# Reading a nanobody's interface with shikimate kinase

We start with a 119-residue nanobody modelled against shikimate kinase from Vampirovibrio.

Target: MNPSAPDPKTLKPSRIYLTGFMGAGKSTIGKILAQRMGYRFYDTDHLVVKGFHKPMSAIFAENGEAAFRKAELMVLKELAQRHQVIISTGGGTLVRDETFQIARQSGQLIYLRAPVSDLYERVIFSPKDRPQVDVPEEEATFRAYFEQRRHYYEQADLTVDTVHRKPDDVVQEILRKLSLEALDHA

Starting binder: QVKLQESGGGLVQPGGSLRLSCASSVPNFERLTMGWYRQAPGKQRELVAGISSGGSANYADSVKGRFTISRDDAKNTVFLQMNSLTTEDTAVYYCNALLITPYGPFRYWGQGTQVTVSS

Folding the sequences together gives this model.
């Protein structure tokens, strides 16, 4: 669809994708944003997990990474045809040309950004876990995965920093950047 | 089924030695950080030793100099050599694997093997 200008009833983007590395708060932010906009919320990882009826770690170990990626692509293709949706994606979802182009061509892409050291701490030291083996190789591996993917995240239509901020403040900045500030009760 | 399977536990006298093994069916063993944890009755589970994918080892202060963690990537196995055992080492020992991926850290646990140090 190629209108010269949107009418007032279509100023909202129909699909918003949240991208960023693990620990960036995509699902938390996405749920609040969906509530504020009156949109449906979807999490691609959750939908893949639901389809396999087992946790993501088991899918990777038992079915393999290729099976996860195939299901992930199918979920993304289906969601790309939905309207009035907020889609939270995994840190590895929109980092291949095919998946990136699907999201870029079908909706507004928002990068939720945080320093990689903050992401590592958040992800590795979960509230319920005992201290893990803390060796430089594992943090270096985490940083390498982030750096390999950073250029996809940085091609998002919008970037919003999340570190040291309340989720509601992050959502308010997203709404402001989308020119949707009047939707506080939607 | 994804499994970490511990073996080598048992009853041993103080001052004795045991060698624990953990066989992994988790894919990409060479990328895993492997660890041994233990839980004594009435206590929280605690880290005993860990070994990174690159082979760097780390130990709890209570076992340094007595325990050695090692890995054999060709056999998808991690080991814990336990020397100079005391009654304080009595616990269920659990194998743990951590895989760092762009989708998150994936953690896997074994079922545990009992180590009892008793006269």
């Amino acid at each position: 669809m190629n209108p010269s200008a949107p009418d007032p009833k279509t100023l909202k983007p129909s699909r918003i994708y949240l991208t960023g590395f693990m620990g960036a708060g995509k699902s938390t932010i996405g749920k609040i944003l969906a509530q504020r906009m009156g949109y449906r919320f979807y999490d691609t990882d959750h939908l893949v997990v639901k389809g396999f009826h087992k946790p993501m770690s088991a899918i990777f170990a038992e079915n393999g990474e290729a099976a996860f990626r195939k299901a992930e692509l199918m979920v993304l293709k289906e969601l790309a045809q939905r309207h009035q949706v907020i889609i939270s994606t995994g840190g590895g979802t929109l980092v291949r040309d095919e998946t990136f182009q699907i999201a870029r061509q079908s909706g507004q892409l928002i990068y939720l950004r945080a320093p990689v050291s903050d992401l590592y701490e958040r992800v590795i030291f979960s509230p319920k876990d005992r201290p893990q083996v803390d060796v430089p190789e594992e943090e270096a591996t985490f940083r390498a995965y982030f750096e390999q993917r950073r250029h996809y995240y940085e091609q998002a239509d919008l970037t919003v920093d999340t570190v040291h901020r309340k989720p509601d403040d992050v959502v308010q900045e997203i709404l402001r950047k989308l020119s949707l500030e009047a939707l506080d009760h939607a | 089924q994804v499994k970490l399977q511990e073996s080598g536990g048992g009853l041993v006298q103080p001052g004795g030695s045991l060698r624990l093994s953990c066989a992994s069916s988790v894919p990409n063993f060479e990328r895993l950080t492997m660890g041994w944890y233990r839980q004594a009755p009435g206590k929280q589970r605690e880290l005993v030793a860990g070994i990174s994918s690159g082979g760097s080892a780390n130990y709890a202060d209570s076992v340094k100099g007595r325990f050695t963690i090692s890995r054999d990537d060709a056999k998808n196995t991690v080991f814990l050599q336990m020397n100079s055992l005391t009654t304080e080492d009595t616990a269920v020992y659990y194998c743990n694997a951590l895989l760092i991926t762009p989708y998150g850290p994936f953690r896997y646990w074994g079922q545990g093997t009992q180590v009892t140090v008793s006269s």

Structures and binding changes here all come from computer predictions, with nothing measured at the bench. Numbering runs sequentially along each chain, without an antibody scheme, and mutations always belong to the binder.

The binder's CDR3 loop makes most of the contacts. Its Y103 sits among target F60, F68, E72 and G92, while its F106 and Y108 lie along the helix bearing target S57 and A61. CDR1 and CDR2 reach target E137, E138 and Y145. The starting design is our first running best.

## 1. T33S + P102D + Y103H

Binder T33 hydrogen-bonds to target E138, P102 rests on target Y145 and R149, and Y103 bonds to target E72 and G92. Is this mutant expected to be affinity-enhancing or affinity-reducing?

Prediction: Enhancing, and it becomes the running best. The pose shifts, and S33 keeps its bond. D102 forms salt bridges with target R69 and R149, and H103 bonds to target D45, R69 and E72. An acid between two arginines plausibly helps, though the three mutations cannot be credited separately.

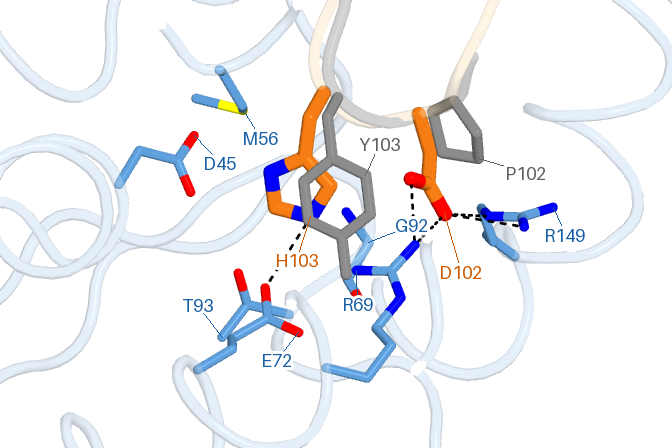
Y103H and P102D near target R69, E72 and R149, with old side chains gray, new ones orange and target residues blue. Only one of the repeated predictions is pictured each time, with dashes for its possible hydrogen bonds; the text counts only contacts that most of the models share.

## 2. G54S + F106V + R107G

Binder G54 has no steady contact, F106 covers target M56, S57 and F60, and R107 grazes target D129 and E137. May I ask whether this mutant is bad news for binding?

Prediction: Yes, very bad news. No reliable pose emerges, so there are no new contacts to read. Valine may be too small to replace the ring.

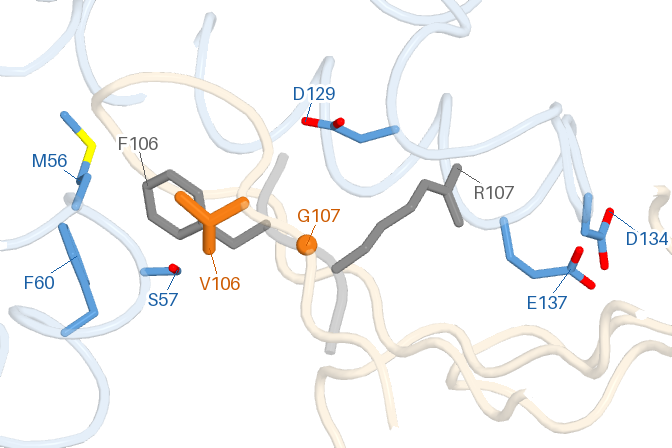
F106V and R107G with target M56, F60, D129 and E137.

## 3. G50E + F106L + Y108L

Binder G50 brushes target P136. F106 covers target M56 and F60, and Y108 lies against target S57 and A61, bonding to the S57 backbone. In the model, does this mutant tighten or loosen the complex?

Prediction: It loosens it greatly, and the binder cannot be placed with confidence. Losing two aromatic rings from one helix face is a plausible cause, but the added acid could also matter.

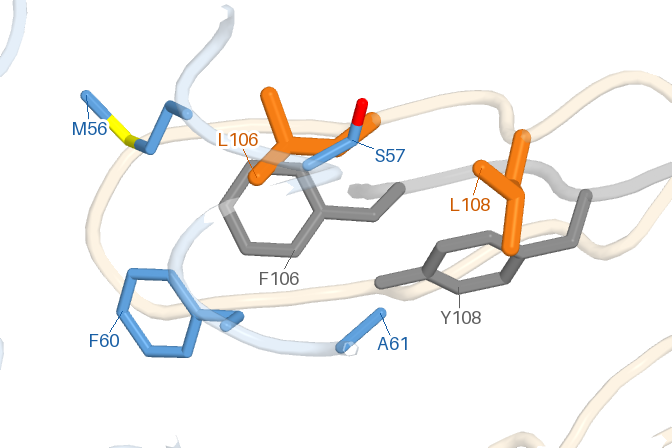
F106L and Y108L with target M56, S57, F60 and A61.

## 4. I100E

Binder I100 nestles against target E138 and F142. Does glutamate make the binder stickier?

Prediction: No, far less sticky. E100 only skims target F142 and Y145. The likely cost is trading hydrophobic contact for a negative charge near an acidic target residue.

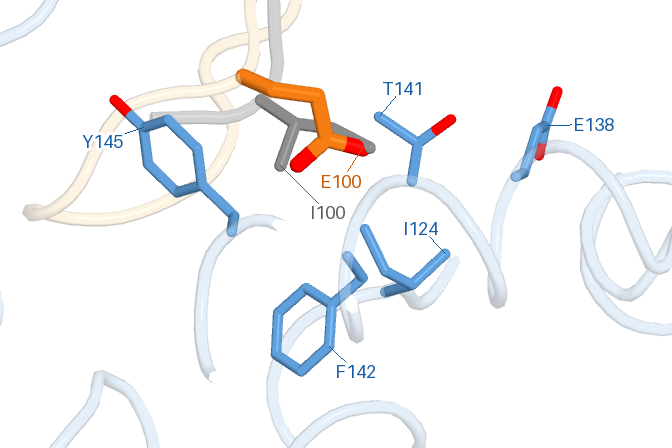
I100E with target E138, F142 and Y145.

## 5. S53Q + N58S

Consider binder S53, with no steady partner, and N58, which leans on target P136. Does this pair of mutations raise, lower or preserve binding?

Prediction: It roughly preserves binding, and the running best stays. Q53 grazes target T141, while S58 keeps the proline contact and bonds to the backbone of target D134. This edge seems tolerant of polar swaps.

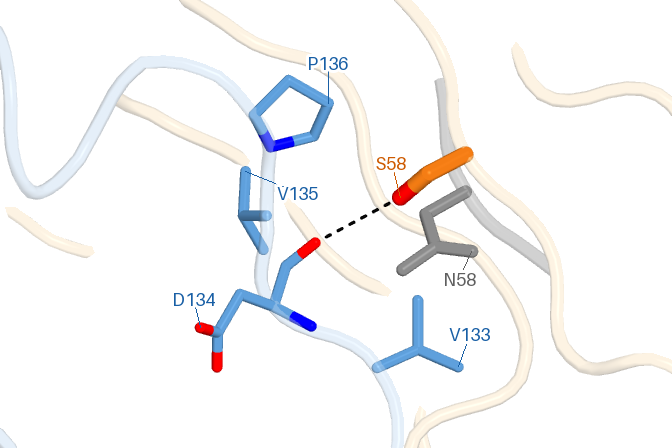
N58S beside target D134 and P136.

## 6. R31K + G35D

Binder R31 forms a salt bridge with target E65, and G35 has no lasting contact. Should we expect enhanced or reduced affinity?

Prediction: Reduced. D35 gains a salt bridge with target R130, but K31 holds no partner. Lysine may lack arginine's reach, or aspartate may crowd a site that held only glycine.

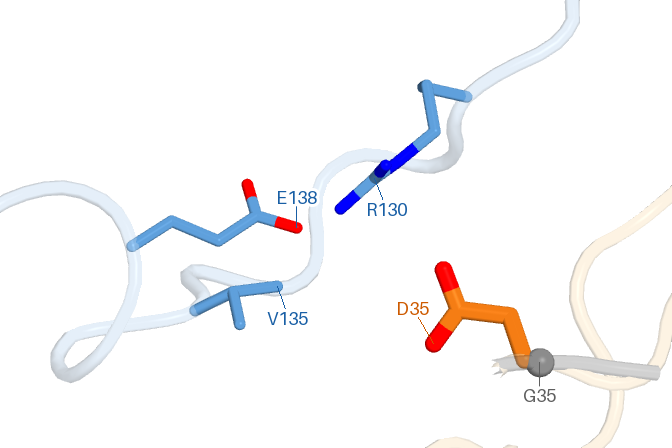
G35D with target R130, V135 and E138.

## 7. P27Y + G50N

Binder P27 touches target A61, and G50 just reaches target P136. Would this mutant be bad news for binding?

Prediction: No, good news, and it becomes the running best. Y27 spreads across target A61 through G64 and makes a backbone-to-backbone hydrogen bond with A61. N50 meets target V135. Replacing proline frees a backbone NH, which may explain the bond, though either mutation could supply the gain.

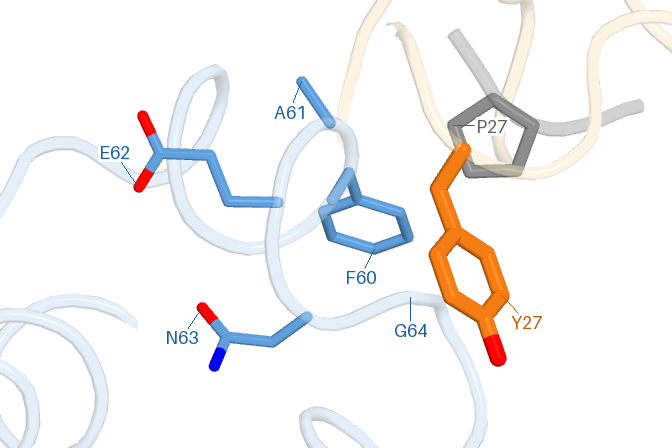
P27Y along target A61, E62, N63 and G64.

## 8. L99Y + F106L

Binder L99 and F106 both touch target F60, and F106 also covers target M56 and S57. Does the modelled complex tighten or loosen?

Prediction: It loosens sharply. Both new residues keep the same partners, although binder H103 loses its bond to target G92 and binder S56 leaves target E137. These modest changes do not readily explain so large a drop.

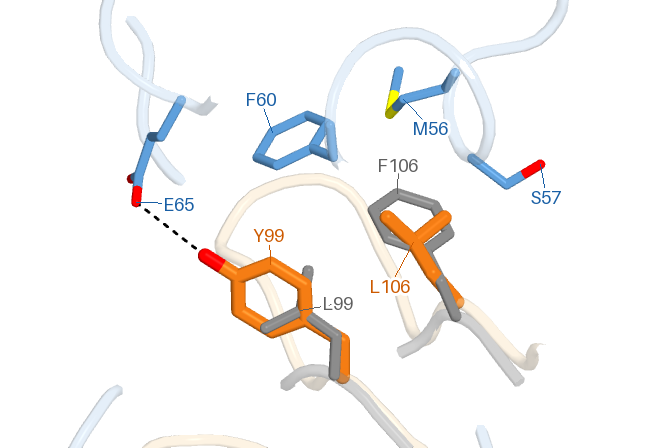
F106L and L99Y near target M56, S57 and F60.

## 9. S33L + L99K + T101I

Binder S33 bonds to target E138, while L99 and T101 rest against target F60. Is this mutant stickier?

Prediction: No, much less sticky. L33 touches target E137 but cannot make serine's bond. K99 bonds to the backbone of target F60, and I101 meets target F60 and E65. Burying a lysine, or pressing greasy groups against acids, may outweigh the new contacts.

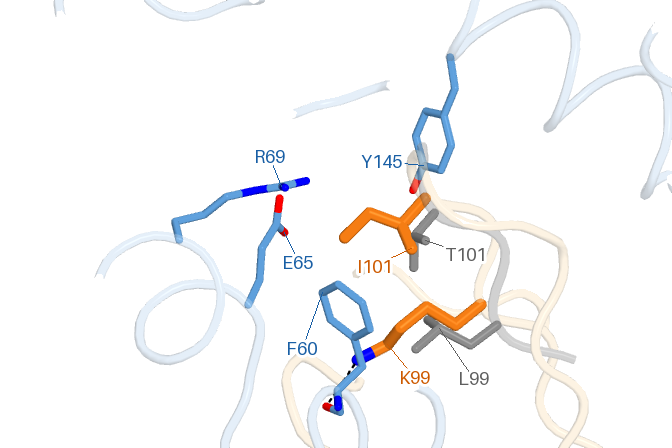
T101I and L99K near target F60 and E65.

## 10. Y108P

Consider binder Y108, lying on target S57 and A61 and bonded to the S57 backbone. Does proline raise, lower or preserve binding?

Prediction: It lowers binding greatly. P108 makes no steady contact, the pose moves, and binder K3 loses its salt bridge with target E62. Tyrosine probably anchors this side, and proline may also distort the base of the loop.

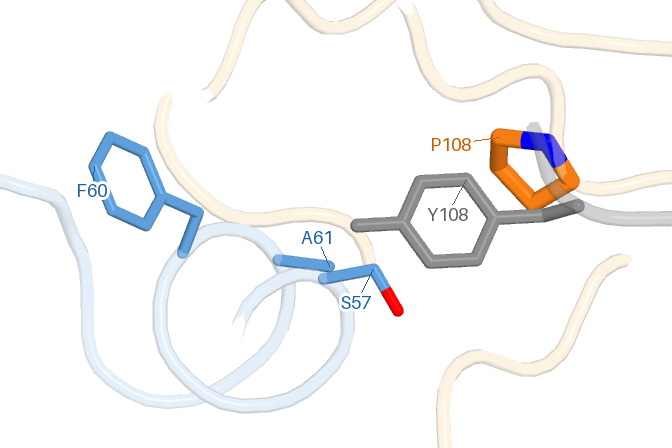
Y108P with target S57, F60 and A61.

## 11. Y27V + F106R

Binder Y27 spans target A61 through G64, and F106 covers target M56, S57 and F60. Is the expected effect on affinity enhancing or reducing?

Prediction: Strongly reducing. V27 keeps the backbone bond but touches only target A61, and R106 no longer reaches target F60. Lost aromatic surface at either position could be responsible.

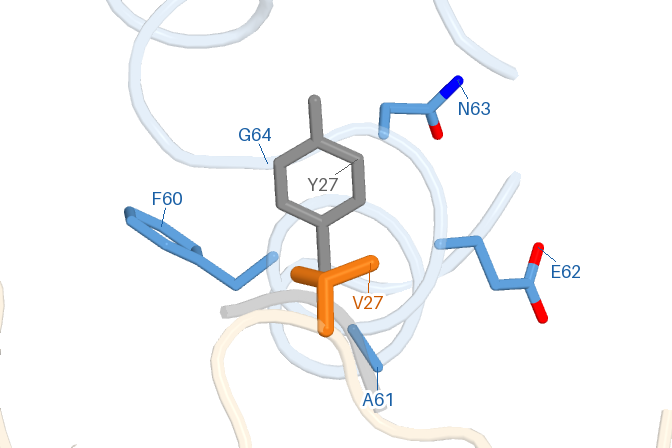
Y27V beside target A61 through G64.

## 12. R31L + S33L + F106E

Binder R31 engages target E65 and Y145, S33 bonds to target E138, and F106 lies over target M56 and F60. Is this mutant bad news for binding?

Prediction: Yes, very bad, with no trustworthy pose. The chemistry looks mismatched throughout, with leucines replacing partners of acids and an acid replacing a hydrophobic ring.

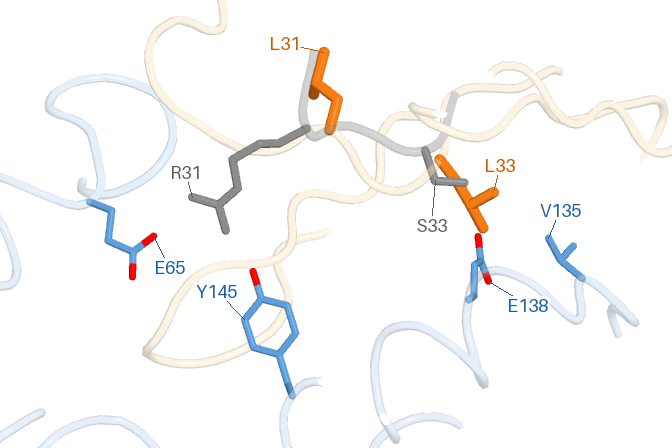
R31L and S33L near target E65, E138 and Y145, with the mutant laid onto the earlier design's pose.

## 13. H103Y

Binder H103 bonds to target D45, R69, E72 and the G92 backbone. Does restoring tyrosine tighten or loosen the modelled complex?

Prediction: It tightens it, giving a new running best. Y103 gives up target D45, keeps the other bonds and adds contact with target F60. Tyrosine seems to suit a pocket that is both aromatic and polar. The first mutant therefore probably owed its gain to its other mutations.

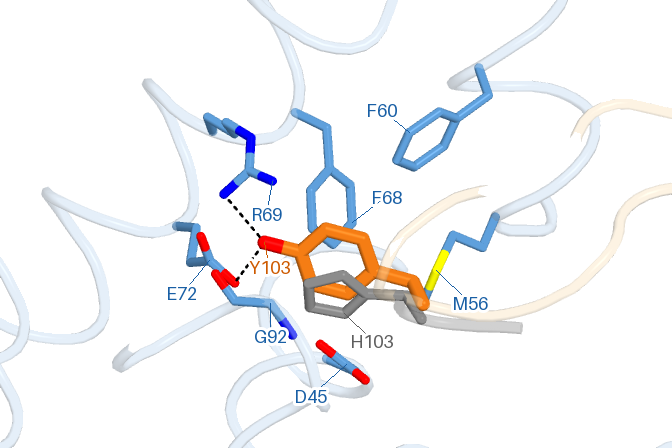
H103Y among target D45, F60, F68, R69, E72 and G92.

## 14. N50S + Y103F + P105R

Binder N50 now touches target P136, Y103 bonds to target R69, E72 and G92, and P105 rests on target V123. Does this mutant make the binder stickier?

Prediction: No, less sticky. S50 loses contact, and F103 stays against target F60 and F68 without its hydrogen bonds. R105 gains salt bridges to target D129 and E138, which apparently do not compensate.

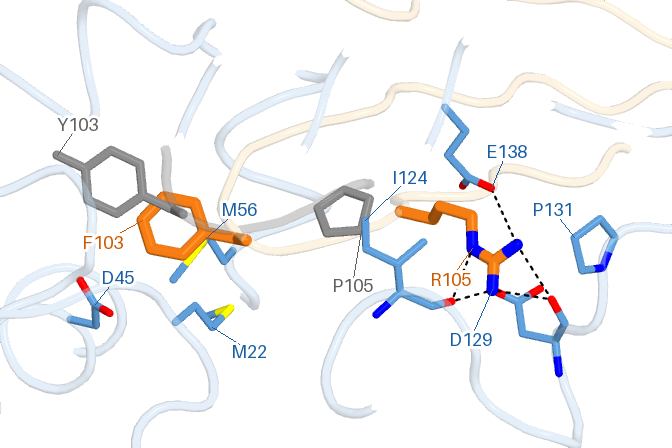
Y103F and P105R with target M56, D129 and E138.

## 15. Y27F + N28F + Y103F

Consider binder Y27, bonded to the backbone of target A61, N28, grazing target G64, and Y103, bonded within its pocket. Do three phenylalanines raise, lower or preserve binding?

Prediction: They lower it greatly. The pose shifts, F28 settles on target F60 and A61, and both F27 and F103 lack their predecessors' hydrogen bonds. Extra hydrophobic surface seems a poor substitute for those bonds.

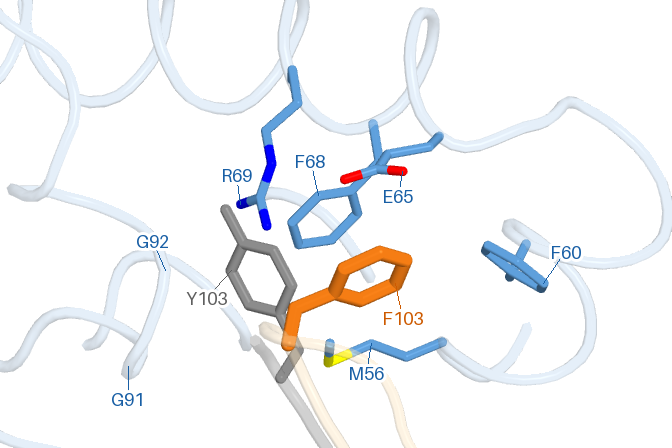
Y103F among target M56, F60, F68 and R69.

## 16. D102E + Y103R + F106Y

Binder D102 bridges target R69 and R149, Y103 fills the pocket beside target R69, and F106 covers target M56 and F60. Do we expect affinity to be enhanced or reduced?

Prediction: Greatly reduced. E102 and Y106 keep their main partners. R103 forms salt bridges with target D45 and E72, but leaves target F60 and sits near the positive target R69. That repulsion may contribute, as may the altered fit of the other two.

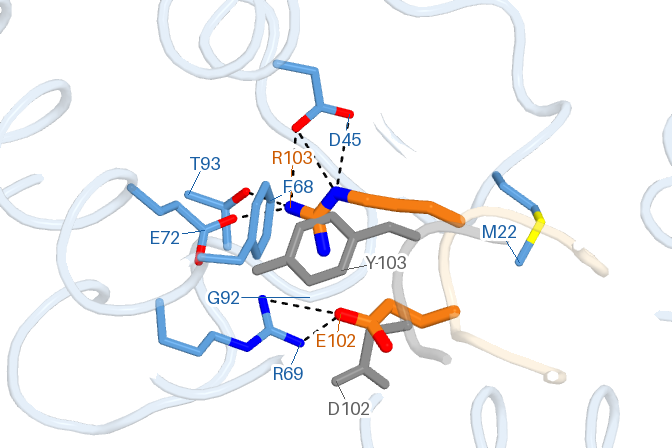
Y103R and D102E near target D45, R69 and E72.

## 17. S52G + L98A + G104A

Binder S52 brushes target E137, L98 presses on target V135 and E138, and G104 skims target M22. Might this be bad news for binding?

Prediction: Yes, bad news. G52 loses contact, A104 still skims target M22, and A98 only grazes target E138. Binder Y37 and R45 also lose contacts with target D134 and P131, so leucine's bulk may help seat that loop.

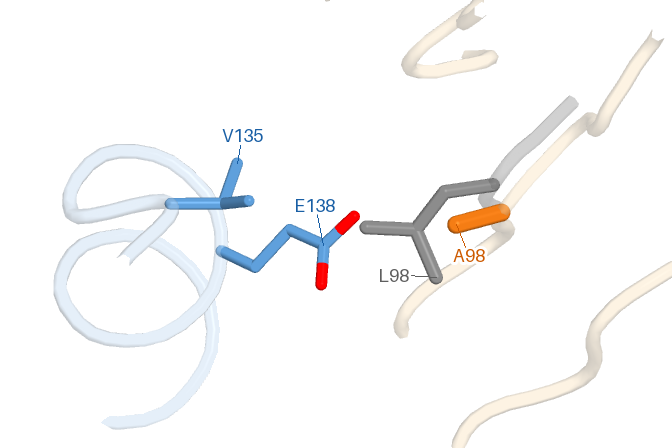
L98A with target V135 and E138.

## 18. S52M + F106W + Y108F

Binder S52 lightly touches target E137, F106 covers target M56, S57 and F60, and Y108 bonds to target S57 while lying on A61. Does the modelled complex tighten or loosen?

Prediction: It loosens greatly. M52 meets target E137 and W106 keeps the same partners, but F108 loses the bond and the contact with target A61. The missing hydroxyl is one suspect, and tryptophan's bulk another.

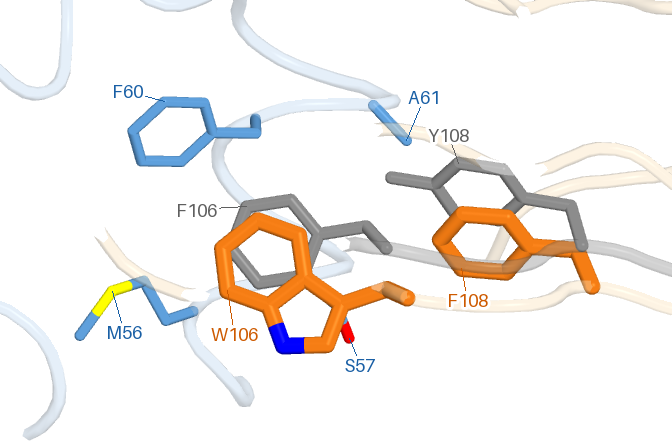
F106W and Y108F along target M56, S57, F60 and A61.

## What this target wants

The best design is mutant 13, which carries P27Y + T33S + G50N + P102D, with tyrosine restored at 103. It is predicted to bind far better than the start, with a confidently modelled interface.

Final binder: QVKLQESGGGLVQPGGSLRLSCASSVYNFERLSMGWYRQAPGKQRELVANISSGGSANYADSVKGRFTISRDDAKNTVFLQMNSLTTEDTAVYYCNALLITDYGPFRYWGQGTQVTVSS

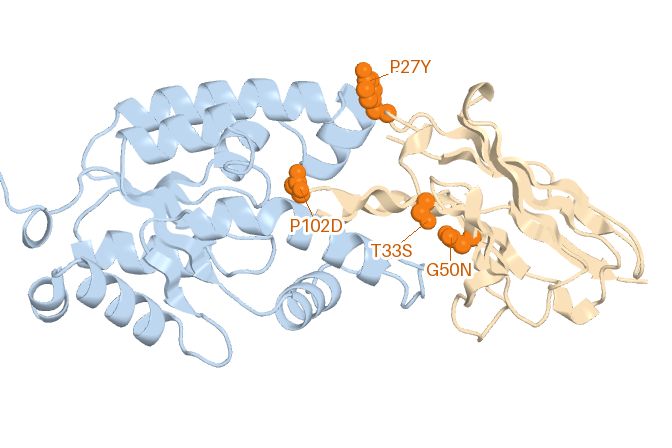
The final complex, with the target pale blue, the binder pale orange and side chains that differ from the start as orange spheres.

The predictions favor a binder whose CDR3 carries the interface. The clearest preferences, from single mutations, are Y103 in the mixed pocket of target F60, F68, R69 and E72, hydrophobic I100 near target Y145, and Y108 against target S57 and A61.

Combined mutations also point to binder D102 between target R69 and R149, Y27 along target A61 through G64, and F106 over target M56 and F60. Every mutant replacing F106 fares far worse in the model, although none changes it alone. More tentatively, binder R31 suits target E65, and L98 suits target V135.

The predictions argue against an acid at binder position 100, proline at 108, and removing the hydroxyls of Y103 or Y108. They also give little reason to trade a well-fitted side chain for a new salt bridge.